Designing a nanobody against a YkgJ family cysteine cluster protein

Our target was a YkgJ family cysteine cluster protein from a Deltaproteobacteria bacterium: MSLDEFDSREIRCPRLGGEVNFKYCRTSEPPFCHRIIVCWAERMDIGTFLAENFTPEEIRSGLEKKSGDKLSQLLNIAAKSKS

The starting binder was this 118-residue nanobody: EVQLVESGGGLVQPGGSLRLSCAASDYIFRNYGSGWYRQAPGKGREFVAAINRGGGTAYADSVKGRFTISRDNSKNTVYLQMNSLRAEDTAVYYCAALSHSYYGEDYWGQGTQVTVSS

Co-folded model of the target and the binder:
Amino acid sequence: MSLDEFDSREIRCPRLGGEVNFKYCRTSEPPFCHRIIVCWAERMDIGTFLAENFTPEEIRSGLEKKSGDKLSQLLNIAAKSKS
Amino acid sequence: EVQLVESGGGLVQPGGSLRLSCAASDYIFRNYGSGWYRQAPGKGREFVAAINRGGGTAYADSVKGRFTISRDNSKNTVYLQMNSLRAEDTAVYYCAALSHSYYGEDYWGQGTQVTVSS
Repeated sequence: MSLDEFDSREIRCPRLGGEVNFKYCRTSEPPFCHRIIVCWAERMDIGTFLAENFTPEEIRSGLEKKSGDKLSQLLNIAAKSKS
Repeated sequence: EVQLVESGGGLVQPGGSLRLSCAASDYIFRNYGSGWYRQAPGKGREFVAAINRGGGTAYADSVKGRFTISRDNSKNTVYLQMNSLRAEDTAVYYCAALSHSYYGEDYWGQGTQVTVSS
């Protein structure tokens, strides 16, 4: 499967409240949206797509559930705005 | 300071076009997705369109086919091209920096008024 083969397929994204294309999901939350399997499993062979286009470490990192850490986000923004 | 600056709003006749711009800091542009939301008087804020750094896009059903979101990475700017405008598109349009995290905070611009009236 090539990286862009499914880019035009669409689903409804509950976070945005609208329809997204697959390109949005595979390029969000580097390396991809952490919900990508949950959202796309009934539309495509998402497991094979990920295995063919991402390293095992990227897949593990990308599927890891991440909580918002408000303090960490604020500190990161503040550090970057100083440069 | 983190800022999103919208421009390009105005008054336009039905069927007309406008292009909105949203300039962002380099940090925000690199680390957040970009989107447009709108709010008409007496209504809640409504999703319009989104684009991420990889070029993936999303559109609300009410604007799909009429509005196009794009980004210019060299200028840290996101555009919303609005064609075939209708009276129901009248709203304040907000640029948004959309967090990658489910629980992360989004950041919002101050808004630009779009009025579609004959």

The target site included a strand around E19, a helix carrying K23, Y24 and T27, and loops bearing R15, L16, S28 and E29. The nanobody's CDR2 lay against the strand and helix, its framework covered target L16, and D106 in CDR3 formed a salt bridge with target R15. Numbering is sequential along each chain, without an antibody scheme.

All structures and binding outcomes here were computed, and none was tested by experiment. At each step, a script made replacements in the baseline, the best design so far.

1. We begin with N52->K in CDR2, which reduced predicted binding. The asparagine had hydrogen-bonded to target T27, S28 and the backbone of Y24. With lysine, the nanobody could not be placed reliably, suggesting that a long, charged side chain did not fit this compact polar network.

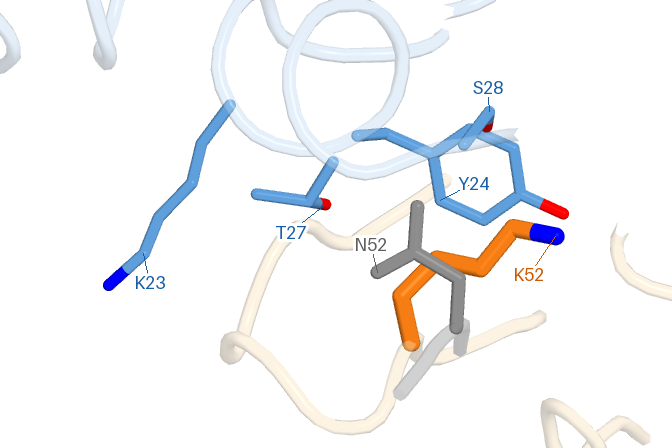
N52->K beside target K23, Y24, T27 and S28, with the old side chain gray, the new one orange and target residues blue. These views use one predicted model apiece and draw its polar contacts as dashes; some don't hold up in repeat predictions, and the text doesn't count them.

2. G56->V in CDR2, together with L98->M in CDR3, greatly improved predicted binding. Both original residues had only grazed the target. Now V56 rested against target K23 and Y24, and M98 against target L16. The pose shifted: binder T57 lost its hydrogen bonds to target N21, while framework Y37 gained one to the target's L16 backbone. Better nonpolar packing probably helped, though neither replacement was tested alone. This became the baseline.

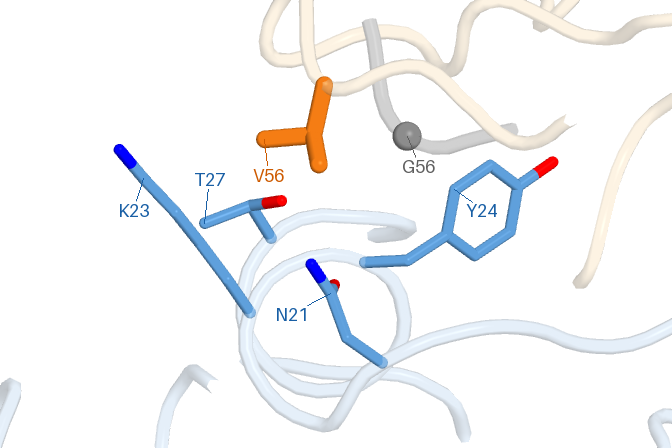
G56->V with target N21, K23, Y24 and T27.

3. With G54->E in CDR2, predicted binding was unchanged. Glycine's backbone hydrogen bond to target T27 gave way to packing against that residue, and binder R53 gained contact with target S28. The trade seemed roughly even, and the baseline stayed.

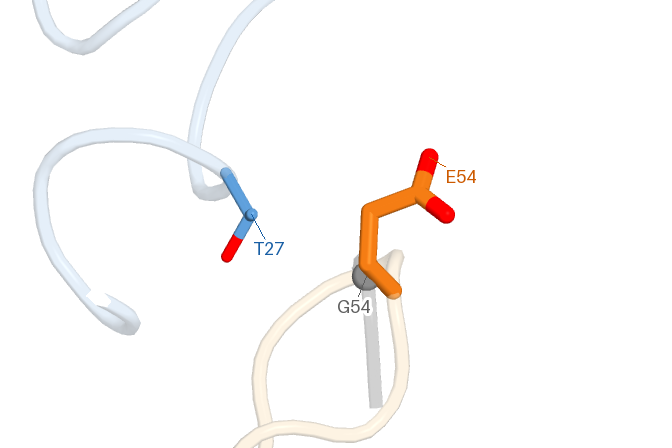
G54->E next to target T27.

4. Y103->H in CDR3 also left predicted binding unchanged. Neither ring held a steady contact with the target, so there was apparently little to gain or lose. Tyrosine was kept.

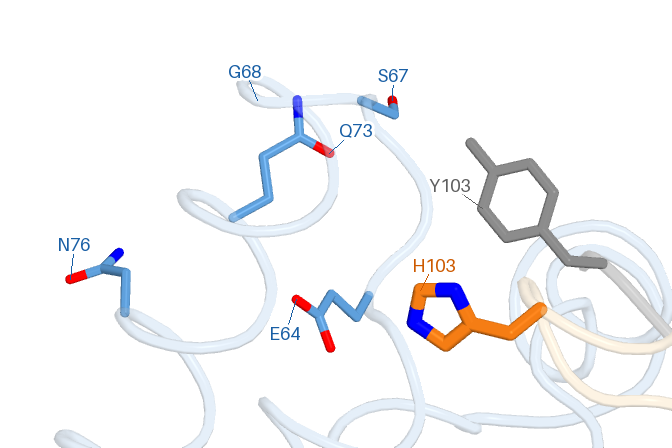
Y103->H with target E64, S67, G68, Q73 and N76.

5. Pairing N52->K with H100->G in CDR3 sharply reduced predicted binding. Beyond the N52 network, this removed a histidine that had lain against target R15, S28 and E29. No dependable pose emerged. Lysine had already been harmful alone, so the glycine's share remained uncertain.

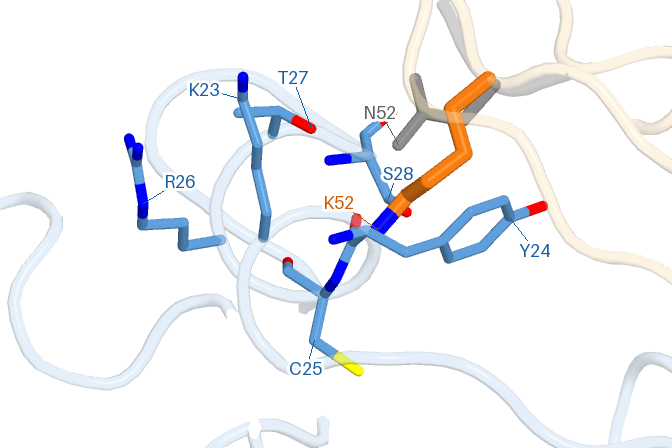
N52->K, laid onto the earlier design's pose, with target K23 through S28.

6. Next came N52->D, M98->Q and D106->E, and predicted binding was greatly reduced. These altered the N52 network, the packing against target L16 and the salt-bridge partner of target R15 all at once. Even aspartate, though shaped like asparagine, lacks its hydrogen-bond donor. Without a trustworthy pose, however, the cause could not be assigned.

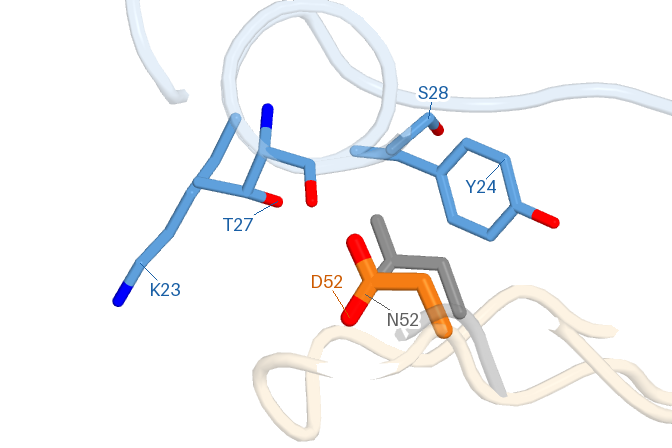
N52->D, laid onto the earlier design's pose, near target K23, Y24, T27 and S28.

7. N31->I in CDR1 improved predicted binding. Asparagine had found no stable partner, whereas isoleucine met target L71 and L74. Nearby, binder D26, Y27 and I28 settled against target L75, A78 and L71, respectively. This hydrophobic patch apparently outweighed the losses, which included N52's hydrogen bond to target S28. I31 joined the baseline.

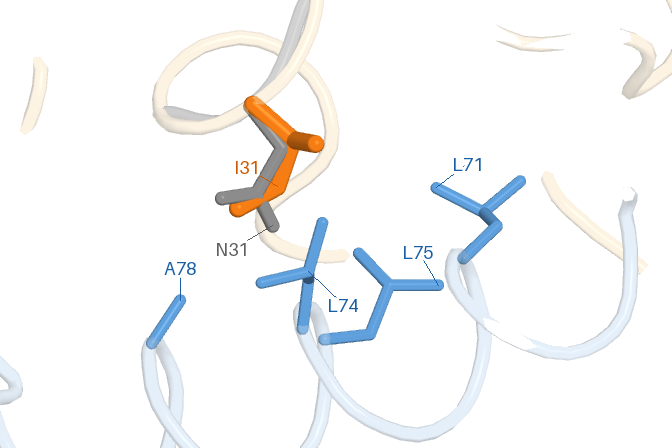
N31->I with target L71, L74, L75 and A78, the old binder laid onto the new pose.

8. Predicted binding was reduced by I28->T, G54->D and M98->R, one replacement in each CDR. Threonine lost contact with target L71, and aspartate traded the backbone bond to target T27 for packing. Arginine bonded to the backbone of target R15 but brought two positive charges together. The pose shifted and several CDR1 contacts disappeared, leaving more than one plausible cause.

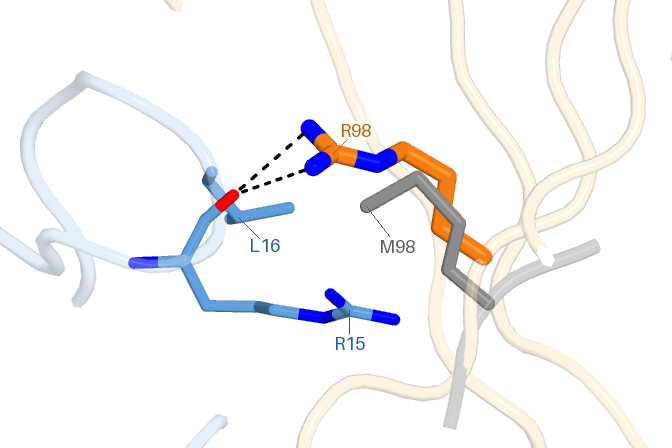
M98->R beside target R15 and L16.

9. Two CDR1 replacements, I28->L and Y32->H, reduced predicted binding. Both old side chains had leaned on target L71, and neither new one held a lasting contact. As the pose moved, binder D26, Y27 and I31 lost contacts too, suggesting that this patch depended on shape as well as hydrophobicity.

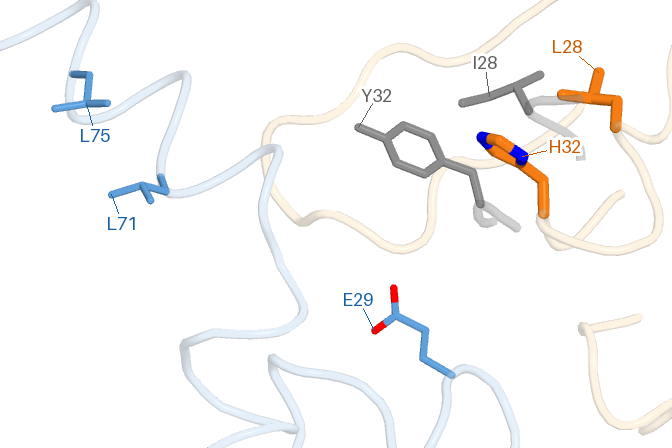
Y32->H and I28->L with target E29, L71 and L75.

10. Combining G54->R with M98->P and Y102->F in CDR3 reduced predicted binding. Arginine lay against target T27 without glycine's backbone bond, and phenylalanine gained packing with target K66, but proline gave up target R15. Binder S99 and H100 also lost hydrogen bonds to target E29 and Y24. Proline may have distorted the loop, although its effect was not isolated.

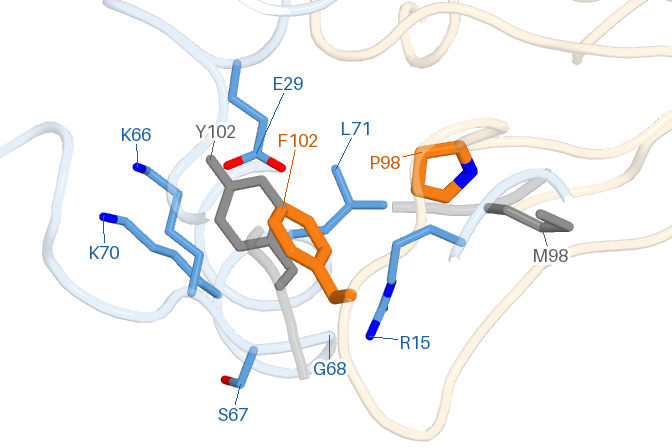
Y102->F and M98->P with target residues including R15, E29, K66 and S67.

11. After G104->Q and Y107->R in CDR3, predicted binding was unchanged. Old and new residues alike only brushed target G68 and L71. Elsewhere, gains such as binder Y103 against target R15 seemed to balance losses such as binder H100 against target L16. Neither replacement was kept.

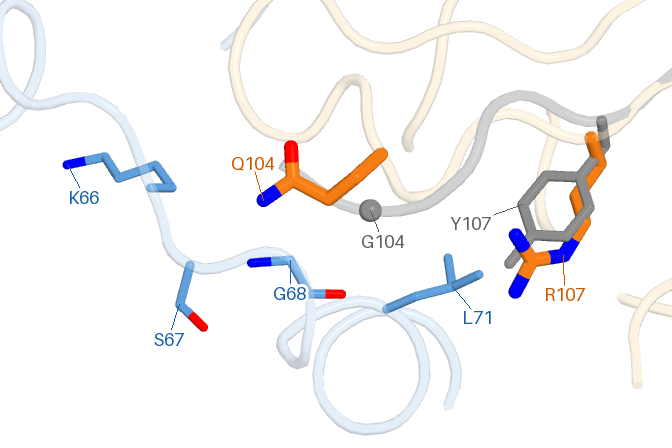
G104->Q and Y107->R near target K66, S67, G68 and L71.

12. G33->S in CDR1 reduced predicted binding. Glycine had skimmed target E29 and serine only skimmed target Y24, which explained little. The cost may have been indirect, since binder I28 and I31 both let go of target L71.

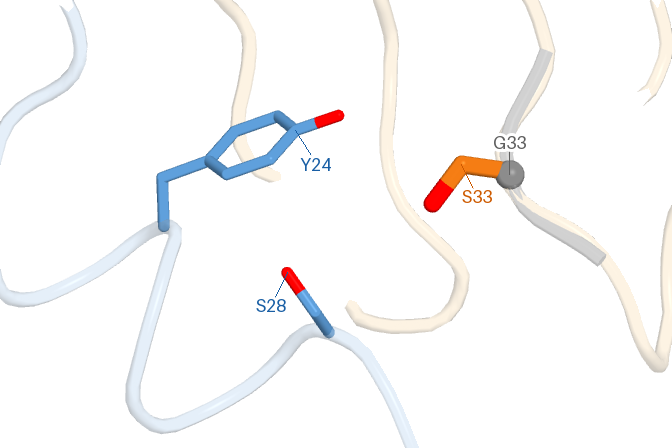
G33->S with target Y24 and S28.

13. With N52->L and Y103->I, predicted binding was greatly reduced. Y103 had by now been resting against target K66, and leucine could not supply the side-chain hydrogen bonds of N52. As with lysine and aspartate at 52, no reliable pose was found, which pointed toward the lost asparagine without clearing the other replacement.

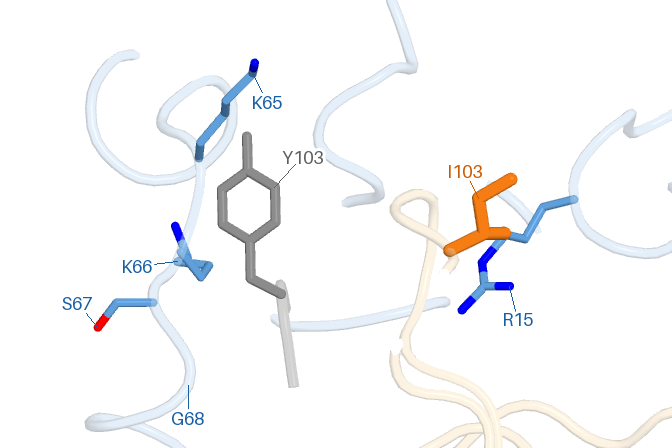
Y103->I, laid onto the earlier design's pose, with target R15 and K65 through G68.

14. R30->S in CDR1, with V56->D and A58->N in CDR2, strongly reduced predicted binding. Position 30 lost only glancing contacts. D56 gained a salt bridge to target K23 and a hydrogen bond to target T27, while N58 bonded to the target's E19 backbone. Yet position 56 no longer covered target Y24. Perhaps the new bonds could not repay that loss and the cost of stripping water from polar groups.

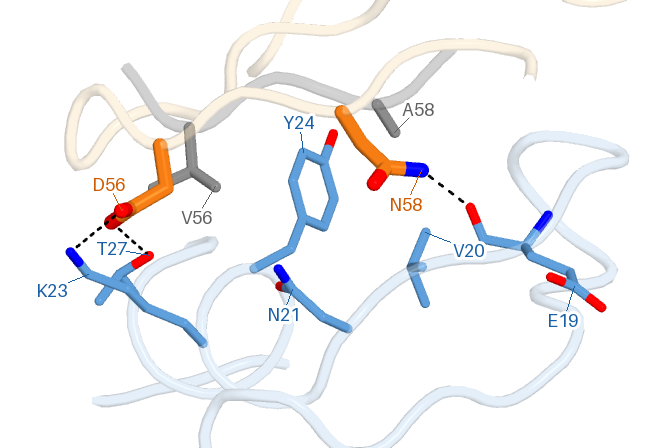
V56->D and A58->N with target E19, V20, N21, K23, Y24 and T27.

15. Predicted binding was reduced by S101->L in CDR3. Serine had hydrogen-bonded to target E29 through both backbone and side chain. Leucine touched target E29, C33 and H34 but made neither bond, and binder S99 lost its own bond to E29. Added bulk seemed a poor substitute for polar partners around this carboxylate.

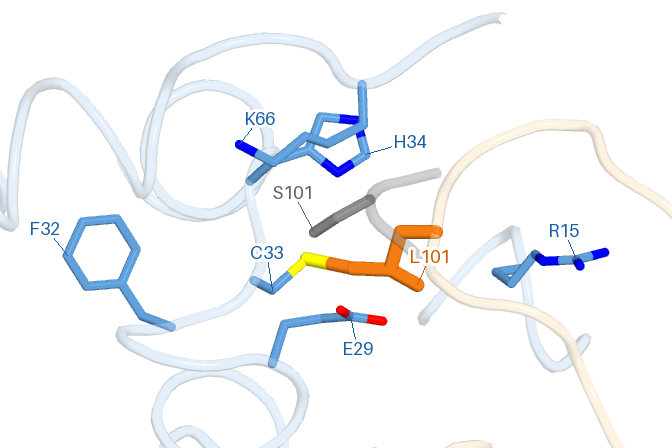
S101->L among target R15, E29, F32, C33, H34 and K66.

16. G54->L reduced predicted binding. Leucine exchanged the backbone bond to target T27 for packing, but glutamate had done so harmlessly in step 3. The likelier cost was CDR1's loss of contact with target L71 and L75, which that earlier baseline had not relied on.

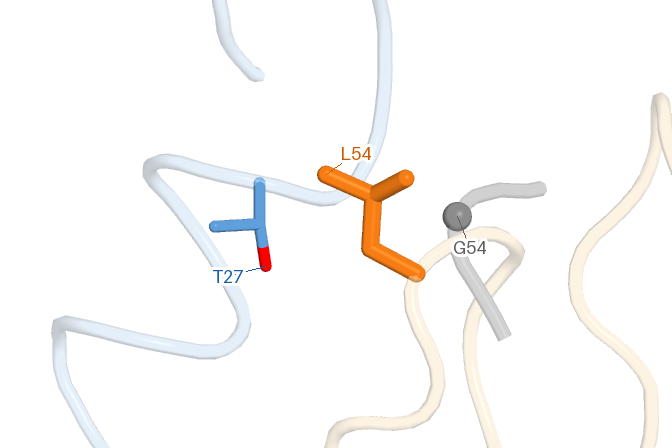
G54->L beside target T27.

17. Together, G33->S, G54->E and the CDR3 replacement S99->R improved predicted binding. R99 kept the backbone bond to target R15 and turned serine's hydrogen bond with target E29 into a salt bridge with packing. S33 now hydrogen-bonded to target Y24, and E54 lay against target T27. Binder N52 regained its bond to target S28, although CDR1 lost contacts with target L71, L75 and A78. The salt bridge was an appealing explanation, since S33 alone had hurt and E54 alone had been neutral, but R99 was never tested separately. All three were kept.

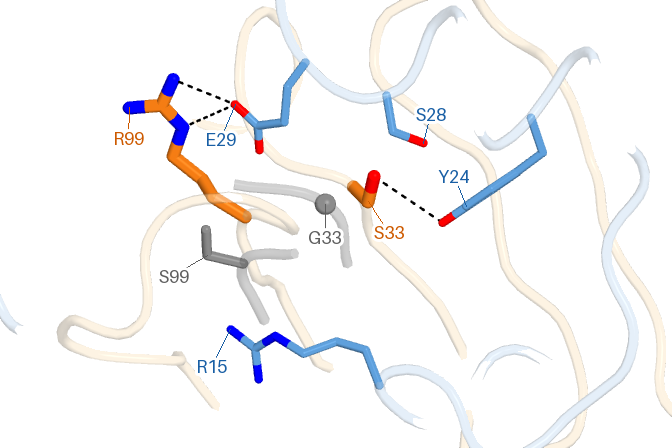
S99->R and G33->S with target R15, Y24, S28 and E29.

The best design came from step 17 and carried N31->I, G33->S, G54->E, G56->V, L98->M and S99->R. Its interface was confidently modelled, and predicted binding was greatly improved over the start.

Its sequence was: EVQLVESGGGLVQPGGSLRLSCAASDYIFRIYSSGWYRQAPGKGREFVAAINREGVTAYADSVKGRFTISRDNSKNTVYLQMNSLRAEDTAVYYCAAMRHSYYGEDYWGQGTQVTVSS

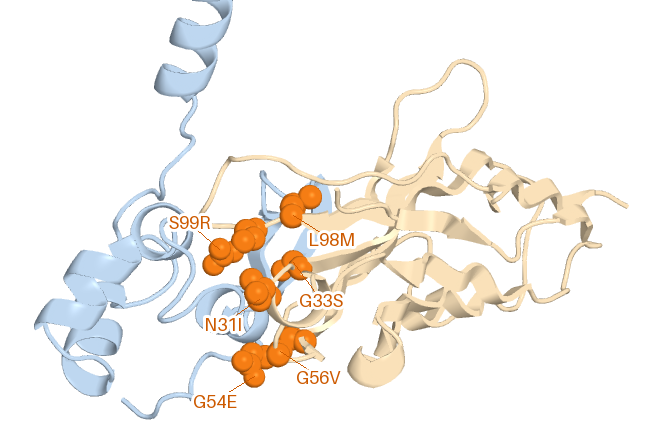
The final complex, with the target pale blue, the binder pale orange and side chains that differ from the start as orange spheres.

So what did this target want from a binder? At its helix, the predictions favored asparagine at binder position 52, hydrogen-bonding to target Y24, T27 and S28, with a small nonpolar valine at 56 against target K23 and Y24. Framework aromatics Y37 and F47 covered target L16. In CDR3, the favored arrangement set nonpolar M98 and acidic D106 against target R15, the H100 ring against target L16 and Y24, and basic R99 and small, polar S101 beside target E29. A hydrophobic residue at 31 helped when introduced, although the patch around target L71 lay outside the final interface.

The predictions argued against replacing N52 or putting leucine at 54 or 101. More tentatively, because these came in combinations, they disfavored aspartate at 56 and proline, glutamine or arginine at 98. They favored preserving the hydrogen bonds near target T27 and E29 and building snug packing around them.